Mutating an antibody Fv against an Oscillospiraceae topoisomerase

The target, a topoisomerase from Oscillospiraceae or possibly one domain of it: MIDRRYNSGEQFVMYSKEEIEAARNTDMVRFLEQHEGFSFKSSDGWLICNEHDSLKINPDRYTWHWYSRNLFGKGAIDWLCKVNGYGFKDAVARLIMRGGEGI

The starting Fv: VH: QVQLVQSGAEVKKPGASVKVSCKASGYFAVGLDFHWVRQAPGQGLEWMGYINPGRGKIKYNEKFKGKATMTSDTSASTAYMELSSLRSDDTAVYYCARESLYEYGMAYWGQGTTVTVSS VL: DIVMTQSPSTLSASVGDRVTITCKASQSILNFVAWYQQKPGKAPKLLISDATNLQSGVPSRFSGSGSGTEFTLTISSLQPDDFATYFCQQDAITPLTFGQGTKLEIK

This is the structural model for those sequences.
Amino acid sequence: MIDRRYNSGEQFVMYSKEEIEAARNTDMVRFLEQHEGFSFKSSDGWLICNEHDSLKINPDRYTWHWYSRNLFGKGAIDWLCKVNGYGFKDAVARLIMRGGEGI
Amino acid sequence: QVQLVQSGAEVKKPGASVKVSCKASGYFAVGLDFHWVRQAPGQGLEWMGYINPGRGKIKYNEKFKGKATMTSDTSASTAYMELSSLRSDDTAVYYCARESLYEYGMAYWGQGTTVTVSS
Amino acid sequence: DIVMTQSPSTLSASVGDRVTITCKASQSILNFVAWYQQKPGKAPKLLISDATNLQSGVPSRFSGSGSGTEFTLTISSLQPDDFATYFCQQDAITPLTFGQGTKLEIK
């Protein structure tokens, strides 16, 4: 059950394998629509953000690159950490929230 | 820790079909992508697609659309790939592979299933 | 489709040598590259993810570098267990694609 992020030993938050899996399984596009208010259009296998035309997402693997900010990553956990400044613990918590608005 | 155990070798005639199974021992992660990769004799690795049971998502390499059908049975901790209308150039080892929970990349591989198609 | 081109196709080396294998992508894939080792009759083994992240249980003599279109796998001091075929693989966009492989042979 108990896992922590390999690249950070600074925060002890114990999540089950199922909780980590749920956070990683986040629908990245829906998450960005809800969390950031973004909308997307398709172009040549990528999704391009209408609000920020330098933000591209691969909808199949959720790899993303925000060219103007020189940020990139995989999935919603990376987004919360790199774009929104969350720690890993708080990013996972945000993604597995038990509200009607959580994932 | 996680083992992927595939069904045994198959010998088929052209035109037949085959269904390869990939059973996860231990944690079956429905929220991670399960990939299928083939390797023809003496050849490199070729990605066929993935299934993500938790997202209800299947992505095929276009080369294998119509040839391969990927499914899963969460209660049996098993992913499946069916190949239809087999031809001799479908002869290959077929691998299933899965990511780990913590790192990207295909961290866990099945032992491979050899499918031989001969007339 | 993104073409991953490895060089060399075959590399002969001795135990103790430093070995470098190169993988070039047909377009920028940022750092979304994995490296695998495969021995005859066996499934591939993941060595490195995201260009530089060494997998648990992989010896520290293996390292990866690069970004954009050029990536390298380095073995700092070759061991007998390292003679195998190595593949790079991009994970930037589907279809996921592998390089053609580099066979590392004993000299």

Numbering runs sequentially along each chain rather than by an antibody scheme. Binder residues are marked heavy or light, and all others belong to the target.

The site has a helical side, where Lys17, Glu21, Arg24 and Asn25 meet the heavy chain, and a side built from strands, where Trp46, Thr63, His65, Phe72 and Lys74 meet the light chain. Both chains reach a loop carrying Asp60 and Arg61. Every structure and outcome here comes from computational prediction, and none has been confirmed by experiment.

1. Heavy p.Val30Pro changes a CDR-H1 valine whose backbone hydrogen-bonds to Glu21. Might this mutant be expected to bind more poorly than the starting design? Result: No, it should bind better, and it becomes the running best. The proline only grazes Glu21, and the hydrogen bond is gone, so the contacts do not explain the gain. Proline restricts the backbone and may steady a useful loop shape.

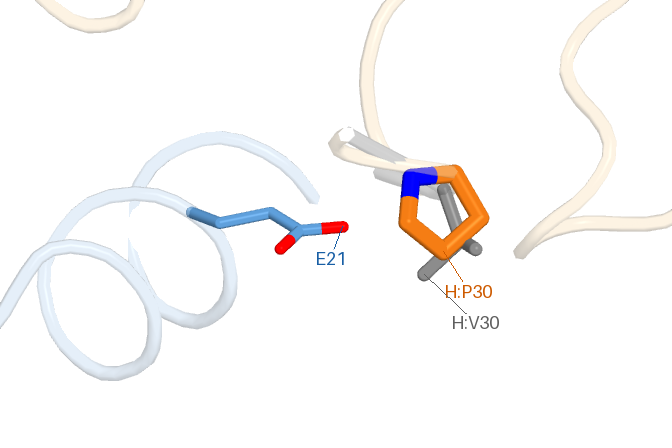
Heavy p.Val30Pro beside Glu21, with the old side chain in gray, the new one in orange and the target in blue. In every panel, a dashed line is a polar contact in that particular model; the discussion ignores those that don't recur across predictions.

2. In heavy p.Phe34Tyr + p.Gly54Ala, the CDR-H1 phenylalanine has no lasting contact with the target, and the CDR-H2 glycine just brushes Asn25. Assume both mutations are introduced. Is binding predicted to drop? Result: No, it is predicted to rise, and both are carried forward. Neither new residue touches more than the old one, although the backbone of heavy Glu103 gains a hydrogen bond to Arg24. The benefit may come through loop conformation, and neither mutation can be credited alone.

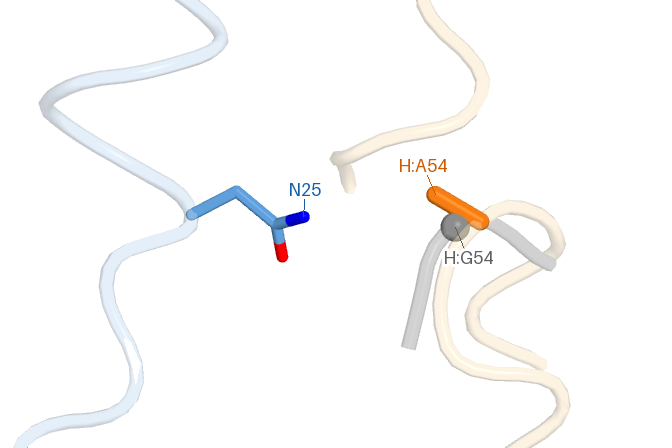
Heavy p.Gly54Ala beside target Asn25.

3. Light p.Asp91Leu replaces a CDR-L3 aspartate that forms salt bridges with Arg61 and Lys74. Is this mutant predicted to bind worse than the running best? Result: Yes, far worse, and the aspartate stays. The complex cannot be modelled with confidence, so there are no new contacts to read. A plausible cause is that leucine puts a purely hydrocarbon side chain beside positive charges that need polar partners or water.

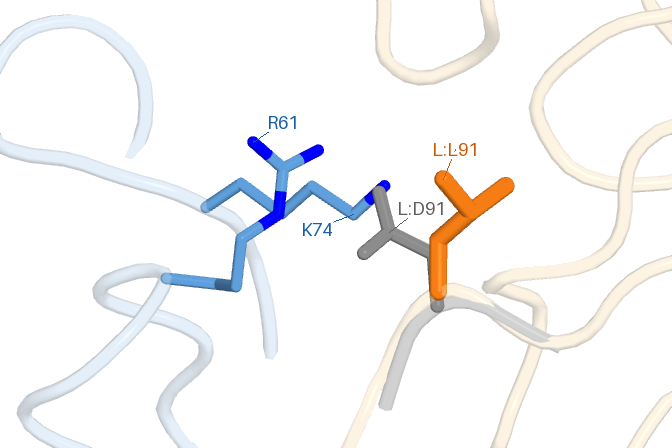
Light p.Asp91Leu laid onto the earlier design's pose, with target Arg61 and Lys74.

4. Light p.Ala92Tyr alters the next CDR-L3 residue, whose backbone hydrogen-bonds to Asn58 and Thr63. Does it, may I ask, reduce the binder's modelled hold on the target? Result: No, the predicted hold becomes firmer, and this mutant is the new running best. The tyrosine rests against Trp46 and Thr63, keeping the backbone bond to Thr63 but not to Asn58. Light Leu96 now meets Arg61, while light Phe32 and light Asp50 lose their contacts with Lys74. The large ring probably pays off by covering surface that alanine cannot reach.

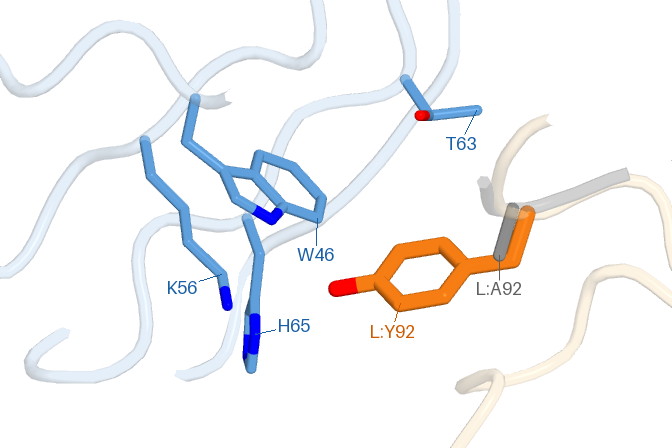
Light p.Ala92Tyr among target Trp46, Lys56, Thr63 and His65.

5. Heavy p.Tyr34Met returns to a CDR-H1 position with no consistent target contact. Is predicted binding worse or better? Result: Neither; it is about unchanged, and the tyrosine stays. Methionine makes no lasting contact either, though light Phe32 regains Lys74. This suggests that the interface does not depend on having tyrosine here.

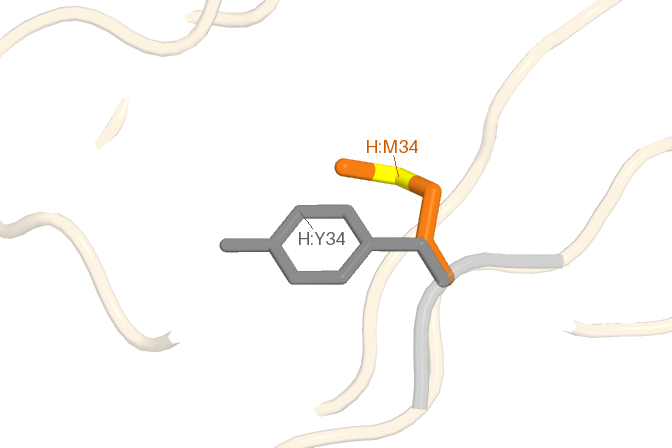
Heavy p.Tyr34Met, with no target residue near enough to draw.

6. Heavy p.Leu32Pro removes a CDR-H1 leucine that lies against Arg24. In what direction, if any, would it move predicted binding? Result: Downward, so the leucine is kept. The proline touches Glu21 instead of Arg24. The likely cost is lost packing against an arginine that CDR-H3 also grips, perhaps with added strain in the backbone.

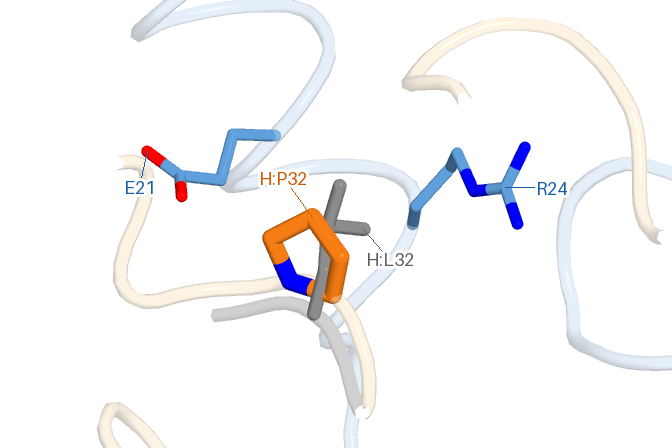
Heavy p.Leu32Pro with target Glu21 and Arg24.

7. Heavy p.Tyr102Phe takes the hydroxyl off a CDR-H3 ring nestled among Arg5, Tyr6, Ile20 and Phe88. Might this mutant be expected to bind more poorly? Result: No, binding should be similar, and the running best stands. Phenylalanine keeps Ile20 and Phe88 and trades Arg5 and Tyr6 for Arg4, while light Phe32 picks up Lys74. The ring's hydrophobic contacts seem to suffice without the hydroxyl.

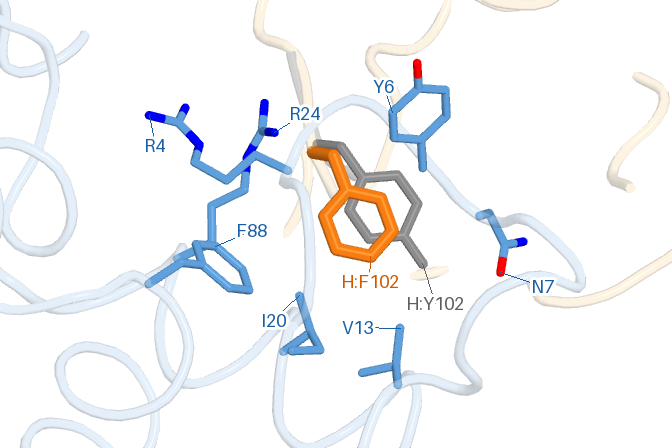
Heavy p.Tyr102Phe with target residues including Arg4, Tyr6, Ile20 and Phe88.

8. Light p.Leu30Pro changes a CDR-L1 leucine that leans on His65 and Phe72. Assume it is introduced. Is binding predicted to drop? Result: Yes, it is predicted to drop, and the mutation is set aside. Proline keeps Phe72 but loses His65. Elsewhere, heavy Asn52 loses its hydrogen bond to Asn25 and light Leu96 leaves Arg61, while heavy Arg55 gains Tyr62 and light Phe32 gains Lys74. The compact, rigid residue probably covers less of the aromatic patch and shifts how the Fv sits.

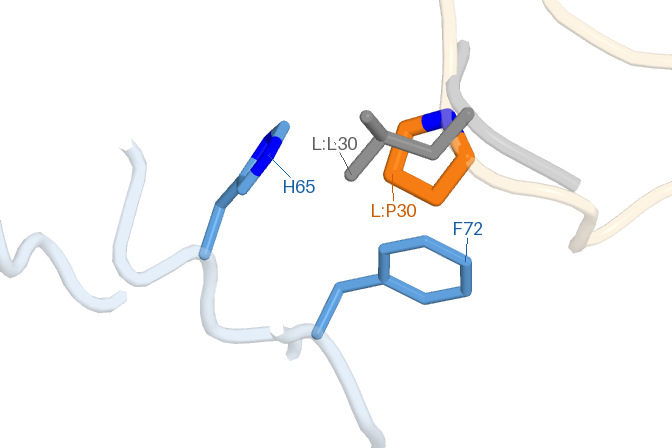
Light p.Leu30Pro with target His65 and Phe72.

9. Light p.Asp91Gln puts a neutral amide in place of the aspartate paired with Arg61 and Lys74. Is this mutant predicted to bind worse than the running best? Result: No, it is about equivalent, and it is not adopted. The salt bridges vanish, and glutamine merely skims Thr63. The negative charge therefore looks dispensable, and leucine's poor showing here more likely reflects its nonpolar character or branched shape.

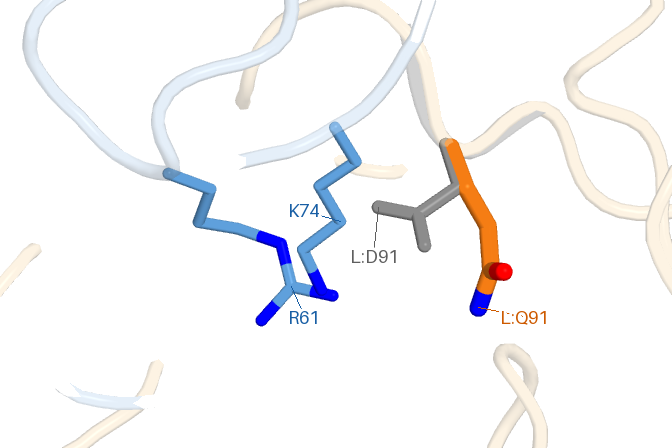
Light p.Asp91Gln with target Arg61 and Lys74.

10. Light p.Phe32Met replaces a CDR-L1 ring lying across Thr63, Phe72 and Gly73. Would you say it loosens the modelled hold on the target? Result: No, the predicted hold is essentially unaffected, and phenylalanine stays. Methionine keeps Thr63 and Gly73 and exchanges Phe72 for Lys74. Among other shifts, light Asp91 gains a backbone hydrogen bond to Lys74, while heavy Tyr104 loses its bond to that residue. A flexible hydrophobic chain apparently fills this space about as well as a ring.

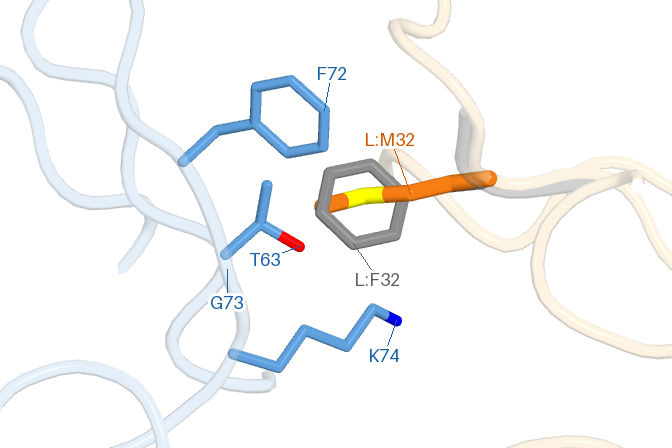
Light p.Phe32Met with target Thr63, Phe72, Gly73 and Lys74.

11. Light p.Tyr92Phe + p.Leu96Phe alters CDR-L3, where the tyrosine contacts Trp46 and Thr63 and the leucine contacts Arg61. Is predicted binding worse or better? Result: Worse, and neither mutation is kept. Light Phe92 retains Trp46 but loses Thr63, backbone bond included, and light Phe96 still touches Arg61. Heavy His35 and heavy Asn52 lose their hydrogen bonds to Arg61 and Asn25 respectively, although light-chain contacts with Lys74 return. The missing hydroxyl, the extra bulk beside Arg61, or both could be responsible.

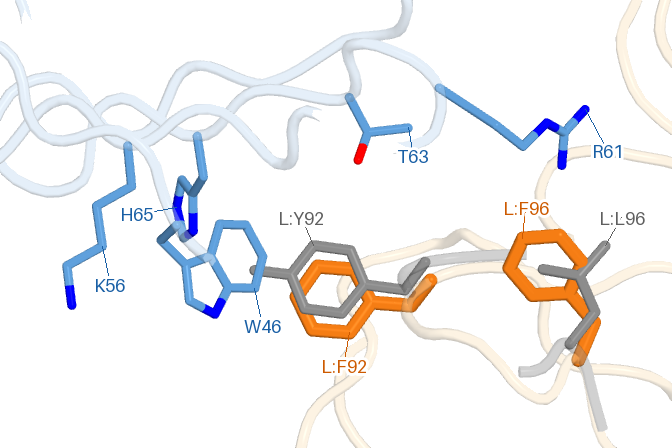
Light p.Tyr92Phe + p.Leu96Phe with target residues including Trp46, Arg61 and Thr63.

12. Heavy p.Tyr104Gln + light p.Leu96Gln replaces a CDR-H3 tyrosine, which touches Arg24 and Lys74 and hydrogen-bonds to the Lys74 backbone, together with the leucine beside Arg61. In what direction, if any, would predicted binding move? Result: It stays roughly put, as does the running best. Heavy Gln104 touches and hydrogen-bonds to Lys74 but gives up Arg24, and light Gln96 scarcely reaches Arg61. Heavy His35 and light Asp91 close in on Arg61, while heavy Lys57 loses its salt bridge to Asp60. These gains and losses may cancel out.

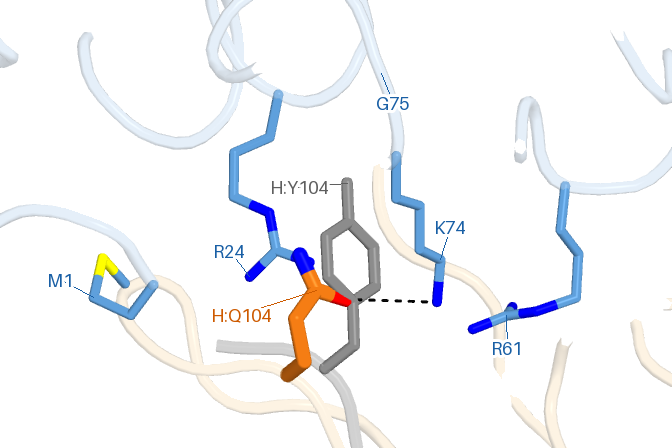
Heavy p.Tyr104Gln with target residues including Arg24, Arg61 and Lys74.

13. Heavy p.Ala29His enlarges a CDR-H1 alanine that sits against Glu21. Might this mutant be expected to bind more poorly? Result: No, binding should be similar, and alanine remains. Histidine touches Lys17 and Glu21 and hydrogen-bonds to Glu21, but heavy Tyr27 loses those very contacts. One residue appears simply to take over its neighbour's job.

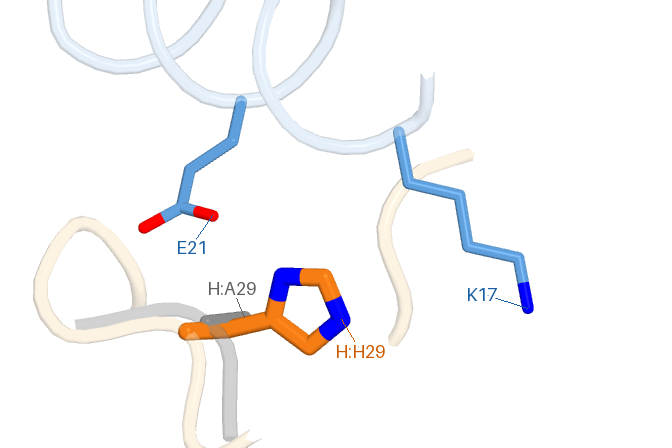
Heavy p.Ala29His with target Lys17 and Glu21.

14. Heavy p.Leu101Lys changes a CDR-H3 leucine that lies along Lys17 and Glu21 and bonds through its backbone to Arg24. Assume it is introduced. Is binding predicted to drop? Result: Yes, a drop is predicted, so leucine stays. The lysine keeps Lys17 and the backbone bond but exchanges Glu21 for Ile20. It forms no salt bridge, and an unpaired positive charge near Lys17 and Arg24 is probably unfavorable.

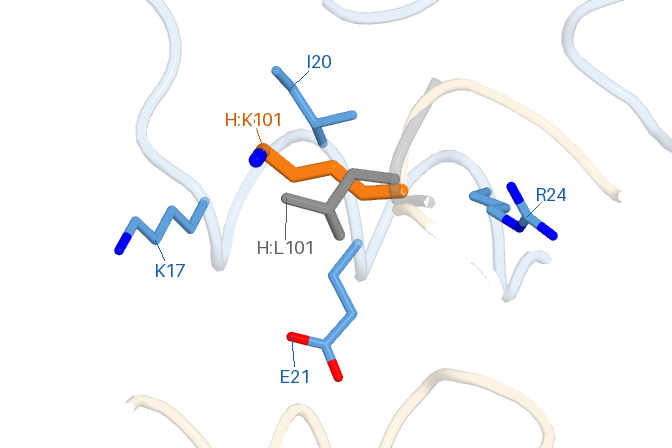
Heavy p.Leu101Lys with target Lys17, Ile20, Glu21 and Arg24.

15. Light p.Leu96Tyr swaps the CDR-L3 leucine against Arg61 for an aromatic residue. Is this mutant predicted to bind worse than the running best? Result: Yes, it is worse and is not kept. Tyrosine still touches Arg61, and contacts around Lys74 rearrange, but heavy His35 and heavy Asn52 again lose their hydrogen bonds. The same loss accompanies phenylalanine here, but not glutamine, so a bulky ring plausibly crowds the network around Arg61.

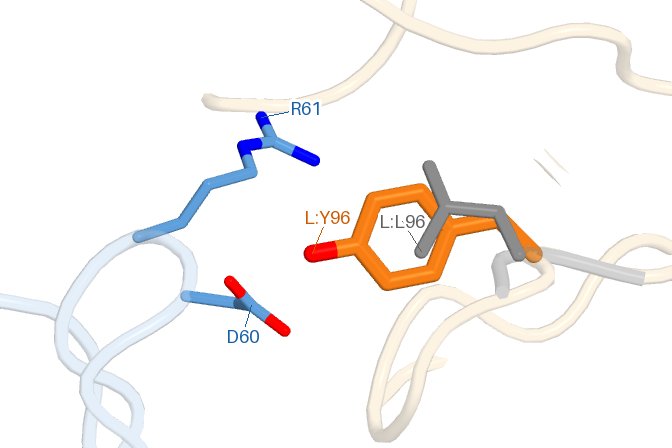
Light p.Leu96Tyr with target Asp60 and Arg61.

The overall best is mutant 4, carrying heavy p.Val30Pro + p.Phe34Tyr + p.Gly54Ala and light p.Ala92Tyr. It is predicted to bind far better than the starting design, with a confidently modelled interface.

Its sequence: VH: QVQLVQSGAEVKKPGASVKVSCKASGYFAPGLDYHWVRQAPGQGLEWMGYINPARGKIKYNEKFKGKATMTSDTSASTAYMELSSLRSDDTAVYYCARESLYEYGMAYWGQGTTVTVSS VL: DIVMTQSPSTLSASVGDRVTITCKASQSILNFVAWYQQKPGKAPKLLISDATNLQSGVPSRFSGSGSGTEFTLTISSLQPDDFATYFCQQDYITPLTFGQGTKLEIK

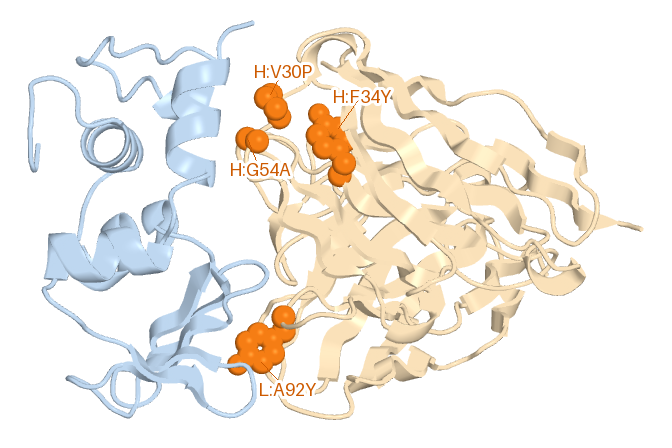
The final complex, with the target in pale blue, the binder in pale orange and side chains that differ from the start as orange spheres.

What, then, does this target want from a binder? The modelled interface has a polar core: heavy Asp33, heavy Glu99 and light Asp91 surround Arg61, with salt bridges extending to Arg24 and Lys74, while heavy Lys57 and heavy Lys59 pair with Asp60. Of these binder positions only light 91 is varied, and there the predictions favor a polar side chain, charged or not.

Around that core, they favor tyrosine at light 92 against Trp46 and Thr63, proline at heavy 30, and leucines at heavy 32, heavy 101 and light 30. Heavy Tyr34 and heavy Ala54 are favored as a pair, though methionine serves as well at heavy 34. Heavy 102 accepts tyrosine or phenylalanine, and light 32 accepts phenylalanine or methionine. The predictions argue against proline at heavy 32 or light 30, lysine at heavy 101, an aromatic ring at light 96 and, most strongly, leucine at light 91.